Side-chain edits in a nanobody against a clostridial Immunity protein 63 domain

A binder at this site must cover exposed hydrophobic side chains while accommodating the acidic and polar groups among them, across a surface built from loops, strands and helices. The target is an Immunity protein 63 domain-containing protein from Clostridia, and the binder is a 122-residue nanobody. All structures, and all judgments of whether binding rises, falls or holds, are computed rather than measured.

Target sequence: MISFKQNEYNKILNEINKKLSTCGYTIDDLFFHHLHFDIKFTDPFGVYIAIEKQSYIVYYLNIHGVENKETFSTREELIFQIIWDGVVNYTLQTYKNNYRKAALDLLRKIDINYYNRIVSRKSLSL

Starting nanobody: QVQLQESGGGLVQAGGSLRLSCAASGTLSSFSAMGWYRQAPGKEREFVATIGSDGSTYYADSVKGRFTISRDNAKNTVYLQMNSLKPEDTAVYYCAVRVRVEGLPFRSVPYWGQGTQVTVSS

Folding the sequences together gives this model.
Amino acid sequence: MISFKQNEYNKILNEINKKLSTCGYTIDDLFFHHLHFDIKFTDPFGVYIAIEKQSYIVYYLNIHGVENKETFSTREELIFQIIWDGVVNYTLQTYKNNYRKAALDLLRKIDINYYNRIVSRKSLSL
Amino acid sequence: QVQLQESGGGLVQAGGSLRLSCAASGTLSSFSAMGWYRQAPGKEREFVATIGSDGSTYYADSVKGRFTISRDNAKNTVYLQMNSLKPEDTAVYYCAVRVRVEGLPFRSVPYWGQGTQVTVSS
Repeated sequence: MISFKQNEYNKILNEINKKLSTCGYTIDDLFFHHLHFDIKFTDPFGVYIAIEKQSYIVYYLNIHGVENKETFSTREELIFQIIWDGVVNYTLQTYKNNYRKAALDLLRKIDINYYNRIVSRKSLSL
Repeated sequence: QVQLQESGGGLVQAGGSLRLSCAASGTLSSFSAMGWYRQAPGKEREFVATIGSDGSTYYADSVKGRFTISRDNAKNTVYLQMNSLKPEDTAVYYCAVRVRVEGLPFRSVPYWGQGTQVTVSS
């Protein structure tokens, strides 16, 4: 029997991996297996997706606990944040000094609308 | 750019000890947390231990009491003393540090070393 939370987590994972598959990636490729579901905070370098009531939450951990928390009203907005986070995470490791351009190039290949949203963020651009 | 140099891996018999080192350098010379992850053949990378700049430590349950993490803040170097090693500790051990990047205002991002092989024979 799959709980409501587990069913939602499966939907999130499947939707992200579907978007990434056009470039041959999975979410674990982008996060090096540091993206987790639910609130068992065992990885101090982890990013955790949780569902509380009708909200989607991302917890960002450090050694002392939750470094930051983001709340989303829709699955679509959560997925945008996670894909961008993963793209930056991956390209920082892979492309070193050129990671900013590589992150935008990769995001554009994954989803042109996501790319357009990021480049319109003048105050938060890479 | 950040550069990480791991050392101290090798082959050791069960019950033995190894000490891993990781020196961090580059344009981001101050790190808030440093740590170790490992990846065994056919398994996912897993957390081992981390230490903050304040000396706070955190360990995976599977290594508590056997492994000790420490750091030298002046050298930006983290150490992992591994005692009472078991065959299940066999893995590539990755040094990790946290870095801030402008594109992610809400978190520091882990940055990984190349890894060092630890093999524990029975």

Numbering is sequential along each chain, not by an antibody scheme. Initially, the nanobody's framework and CDR2 meet the target's loops around P44, F45 and I63, while CDR3 reaches the strand residue E67 and the helix spanning W84 to Q93. Every edit is in the nanobody, and each mutant is made from and compared with the best design so far.

D54P+S56R is expected to reduce affinity. In CDR2, D54 donates no bulk but forms a hydrogen bond with the target's H64, whereas proline makes no lasting contact. R56, like the serine before it, only grazes the target's I63 and H64. The lost bond is a plausible cause, although the edits are not separated.

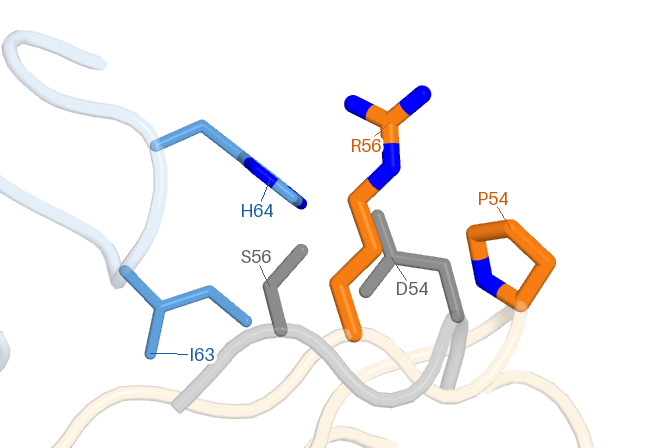
D54P+S56R near I63 and H64, with old side chains in gray, new ones in orange and target residues in blue. In every panel, a dashed line is a polar contact in that particular model; a bond that most other predictions lack is treated as absent in the text.

L104K is much less likely to bind, by the model. The CDR3 leucine lies against D85 and V88 of the target helix. Lysine could in principle pair with the aspartate, but the mutant has no reliable modelled pose, so contacts cannot explain the result.

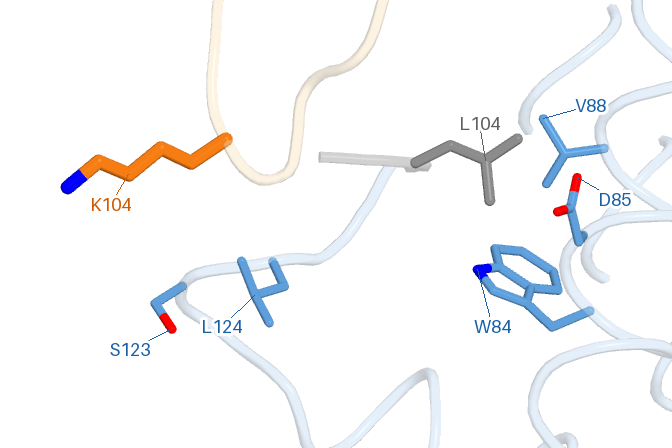
L104K, laid onto the earlier pose, beside the target's W84, D85 and V88.

L104M+P110T underperforms in silico. Methionine keeps the contact with the target's V88 but not D85. Threonine, later in CDR3, still rests on the target's F45 and adds a backbone hydrogen bond to Q93, while the nanobody's W112 loses its own bond to that residue. Either edit could be responsible, and the starting design remains the best so far.

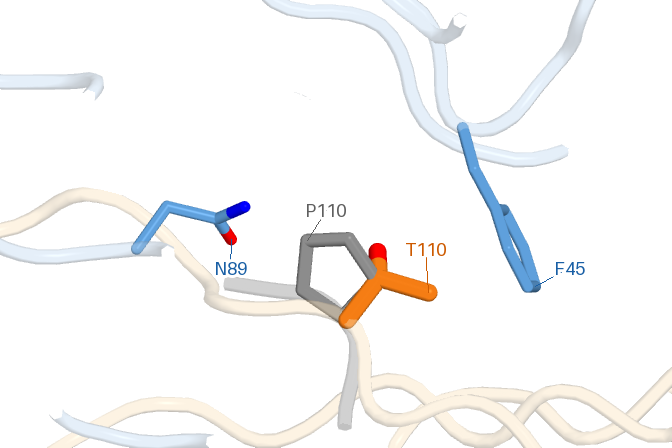
P110T with the target's F45 and N89.

G103W is expected to enhance affinity and is carried forward. Glycine in this CDR3 position offers only a backbone hydrogen bond to the target's W84, whereas tryptophan lies against W84, V88, Y99 and R100. Burying a large ring in this mostly nonpolar patch probably outweighs the losses elsewhere, including the salt bridge from the nanobody's R100 to the target's E67.

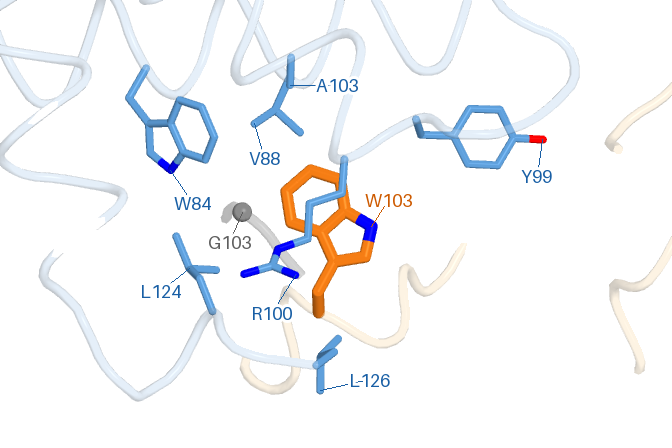
G103W, with the old binder laid onto the new pose, among the target's W84, V88, Y99 and R100.

With G52R, predicted affinity is lower. The CDR2 glycine barely reaches the target's I63, while arginine contacts I63 and H64 and hydrogen-bonds to the latter. However, the nanobody's D54 loses its bond to H64, so the bulkier residue may simply displace an existing interaction.

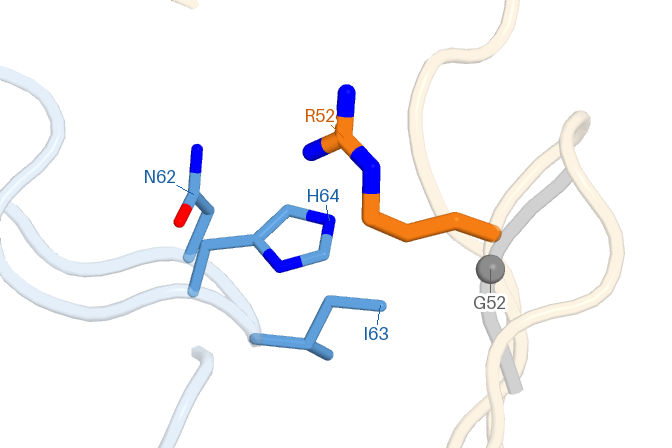
G52R beside the target's N62, I63 and H64.

V109R leaves predicted affinity about the same and is not kept. Valine in CDR3 sits against the target's N89 and L92. Arginine contacts V88 and L92 and forms a salt bridge with D85, but the nanobody's S108 loses a hydrogen bond to the target's E67. Gains and losses appear to cancel.

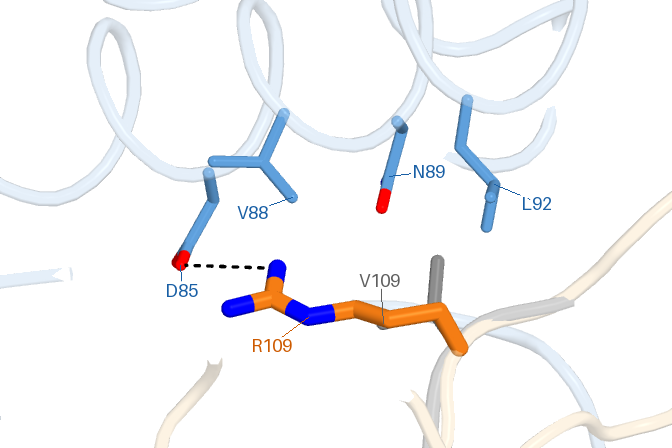
V109R with the target's D85, V88, N89 and L92.

P110L is far inferior by the score. Leucine retains proline's contact with the target's F45, reaches H34 and forms a backbone hydrogen bond to Q93. Its neighbors suffer, however: S108, V109 and W112 lose interactions with the target's E67, N89 and Q93, respectively. Proline's rigid ring may hold this end of CDR3 in register.

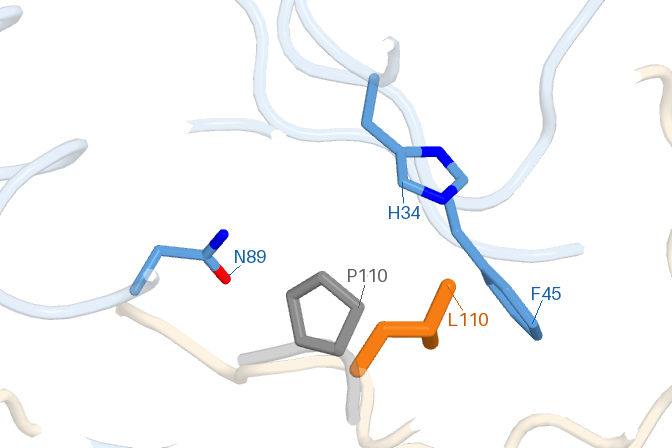
P110L near the target's H34, F45 and N89.

R98Q+F106G outperforms in silico and becomes the best design so far. In CDR3, glutamine preserves arginine's contacts with the target's F45 and N62 and its hydrogen bond to the L61 backbone. It gives up the salt bridge with E67, which the nanobody's R100 takes over. F106 has no stable contact at this stage, whereas glycine makes a backbone hydrogen bond to the target's N68. Both edits may ease the loop's fit, but neither is tested alone.

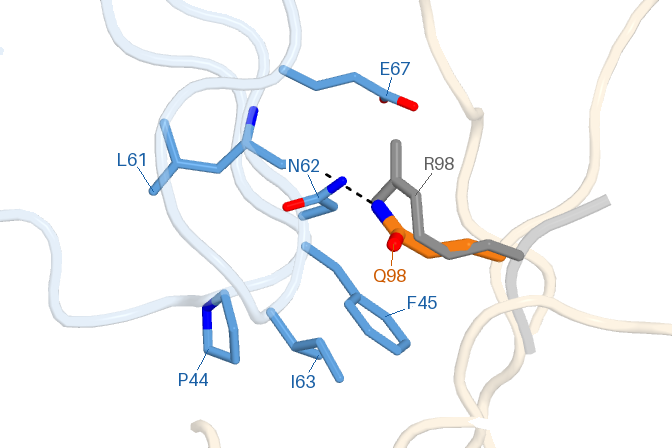
R98Q with the target's F45, L61, N62 and E67.

G52Y+R107F is expected to reduce affinity sharply. The edits put an aromatic ring in place of the glycine near the target's I63 and remove a CDR3 arginine that hydrogen-bonds to the target's Y60 and pairs with D85. No dependable pose emerges, so crowding in CDR2 and loss of the charge pair remain only possible explanations.

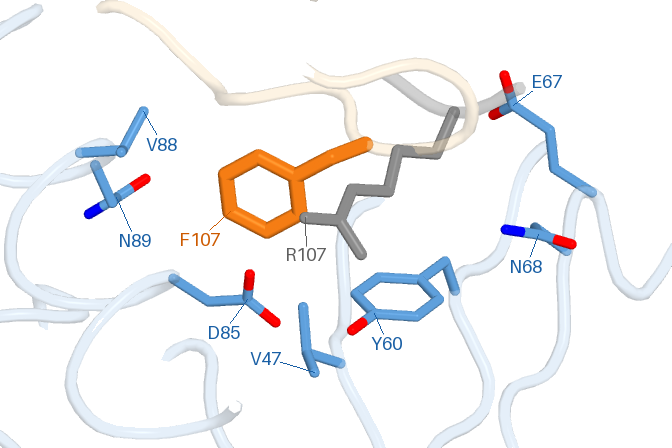
R107F near the target's Y60, E67 and D85.

S32N+M34I+V101L+L104R is more likely to bind, by the model, and all four edits are carried forward. N32 and I34 in CDR1 and L101 in CDR3 touch the target only lightly. R104 keeps leucine's contact with the target's V88 and adds a salt bridge with D85. The nanobody's W103 also gains a hydrogen bond to the target's Y99, and R107 pairs with its E70. R104 is an attractive explanation but is not isolated, and the earlier lysine result suggests that positive charge alone is insufficient.

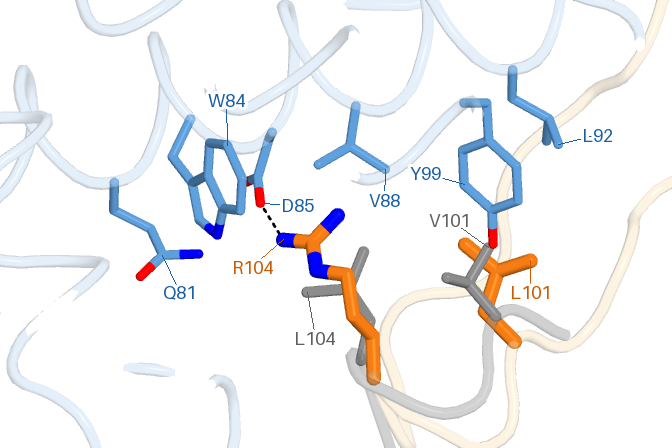
L104R and V101L with the target's D85, V88, L92 and Y99.

For R104G+Y111A, predicted affinity is lower. Glycine gives up the contacts with the target's D85 and V88, including the salt bridge. Alanine at the end of CDR3 only brushes the target's Q93, where tyrosine covers both L92 and Q93. The nanobody's W103 also leaves V88, so the mutant probably loses by covering less of the helix.

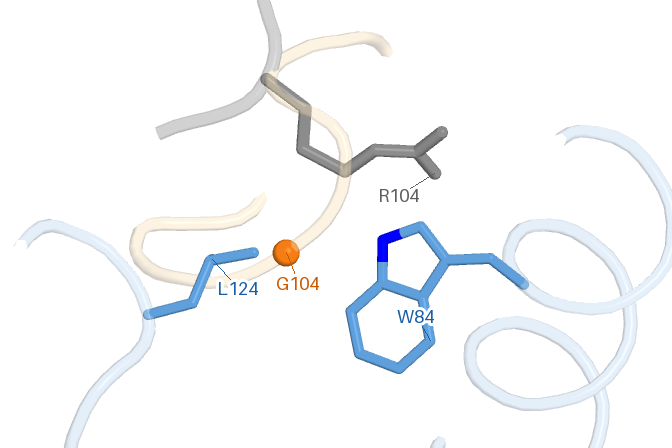
R104G, with the old binder laid onto the new pose, near the target's W84 and L124.

Q98F+W103G underperforms by a wide margin in silico. Phenylalanine contacts the target's H34 and F45 but cannot reproduce glutamine's hydrogen bond to the L61 backbone. Glycine abandons the whole patch that tryptophan covers. That loss agrees with the earlier benefit of G103W, although both edits may contribute.

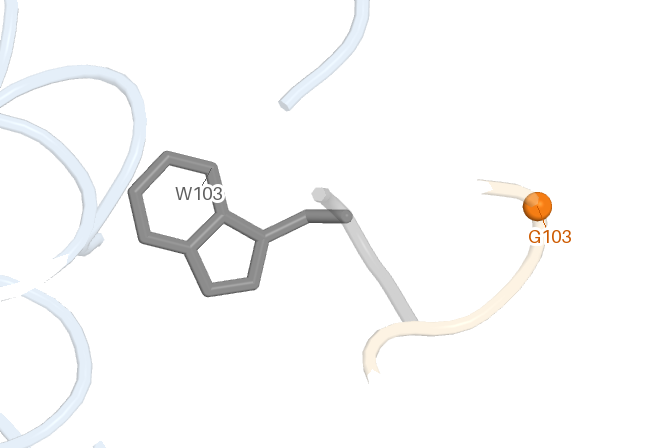
W103G, with the old binder laid onto the new pose and no target residue close enough to be drawn.

P110S is expected to reduce affinity. Serine gains a backbone hydrogen bond to the target's N89 but loses proline's contacts with H34 and F45, and the nanobody's W112 no longer rests on the target's Q93. As with threonine and leucine, a new backbone bond does not appear to compensate for removing the ring.

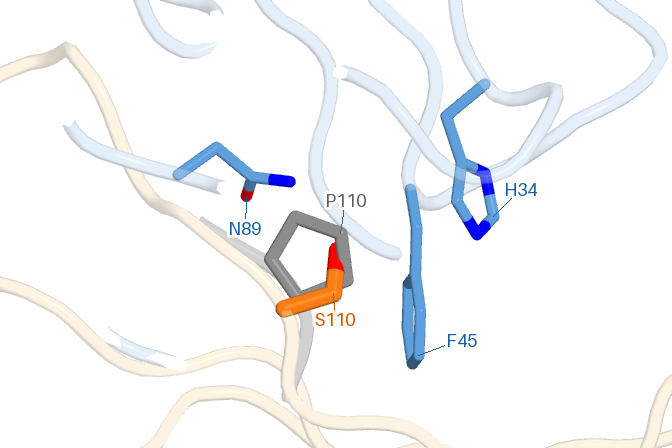
P110S with the target's H34, F45 and N89.

Q98R+S108T is markedly inferior by the score. Threonine keeps serine's hydrogen bond to the target's E67. The restored arginine contacts only F45, missing both the L61 bond and its former salt bridge with E67. Arginine makes those interactions in earlier designs, so the altered surroundings, perhaps including the branched threonine, may no longer accommodate it.

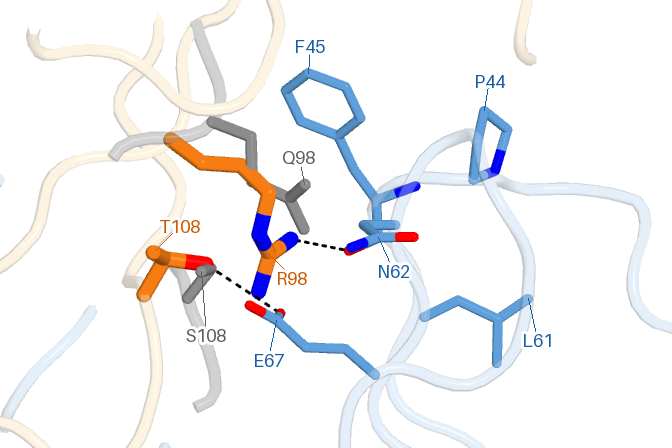
Q98R+S108T near the target's F45, L61, N62 and E67.

Q98L+W103Q is less likely to bind, by the model. Leucine preserves the contacts with the target's F45 and N62 but has no polar group for the L61 backbone. Glutamine at 103 still hydrogen-bonds to the target's Y99 but loses the broad packing of tryptophan. The outcome suggests that shape alone at 98, together with a hydrogen bond alone at 103, is not enough.

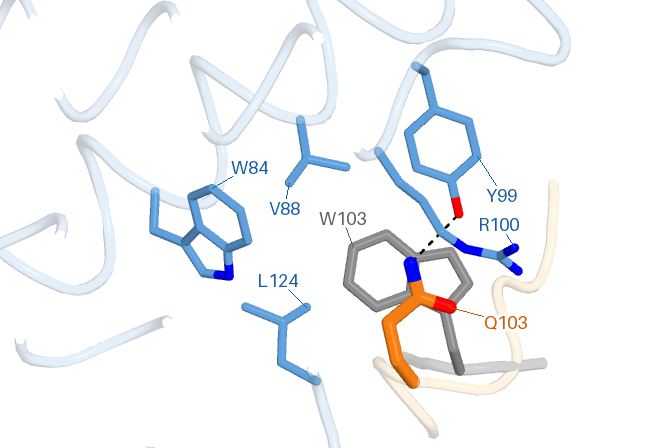
W103Q among the target's W84, V88, Y99 and R100.

The best design overall carries S32N+M34I+R98Q+V101L+G103W+L104R+F106G. Its predicted affinity is much higher than that of the starting nanobody, and its interface is modelled with confidence.

Final nanobody: QVQLQESGGGLVQAGGSLRLSCAASGTLSSFNAIGWYRQAPGKEREFVATIGSDGSTYYADSVKGRFTISRDNAKNTVYLQMNSLKPEDTAVYYCAVQVRLEWRPGRSVPYWGQGTQVTVSS

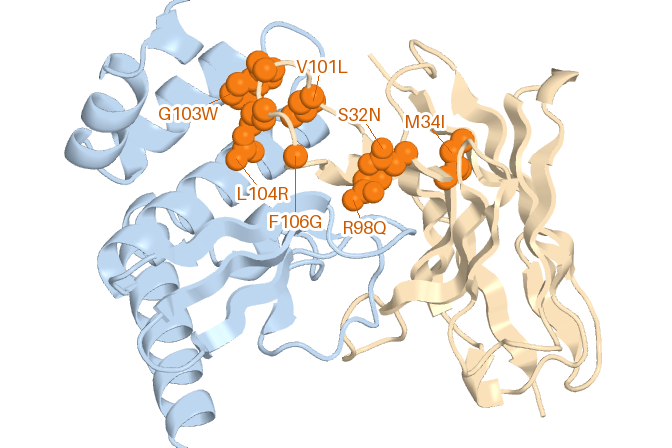
The final complex, with the target in pale blue, the binder in pale orange and side chains that differ from the start as orange spheres.

The predictions favor a binder that covers both the target's helical patch and its F45 loop. The clearest evidence supports tryptophan at nanobody position 103, against the target's W84, V88, Y99 and R100, and proline at 110, against H34 and F45. Edits made in combination also point to a neutral, polar glutamine at 98 for the target's L61 backbone, arginines at 104 and 107 near its D85 and E70, and an aromatic residue at 111 over its L92 and Q93. The nanobody's Y37, D54 and S108 supply hydrogen bonds to the target's D43, H64 and E67, respectively. The predictions disfavor shrinking 103, replacing P110, adding bulk at 52 and placing lysine at 104. In these models, a new salt bridge or hydrogen bond brings no benefit by itself when it merely displaces a neighbor's interaction.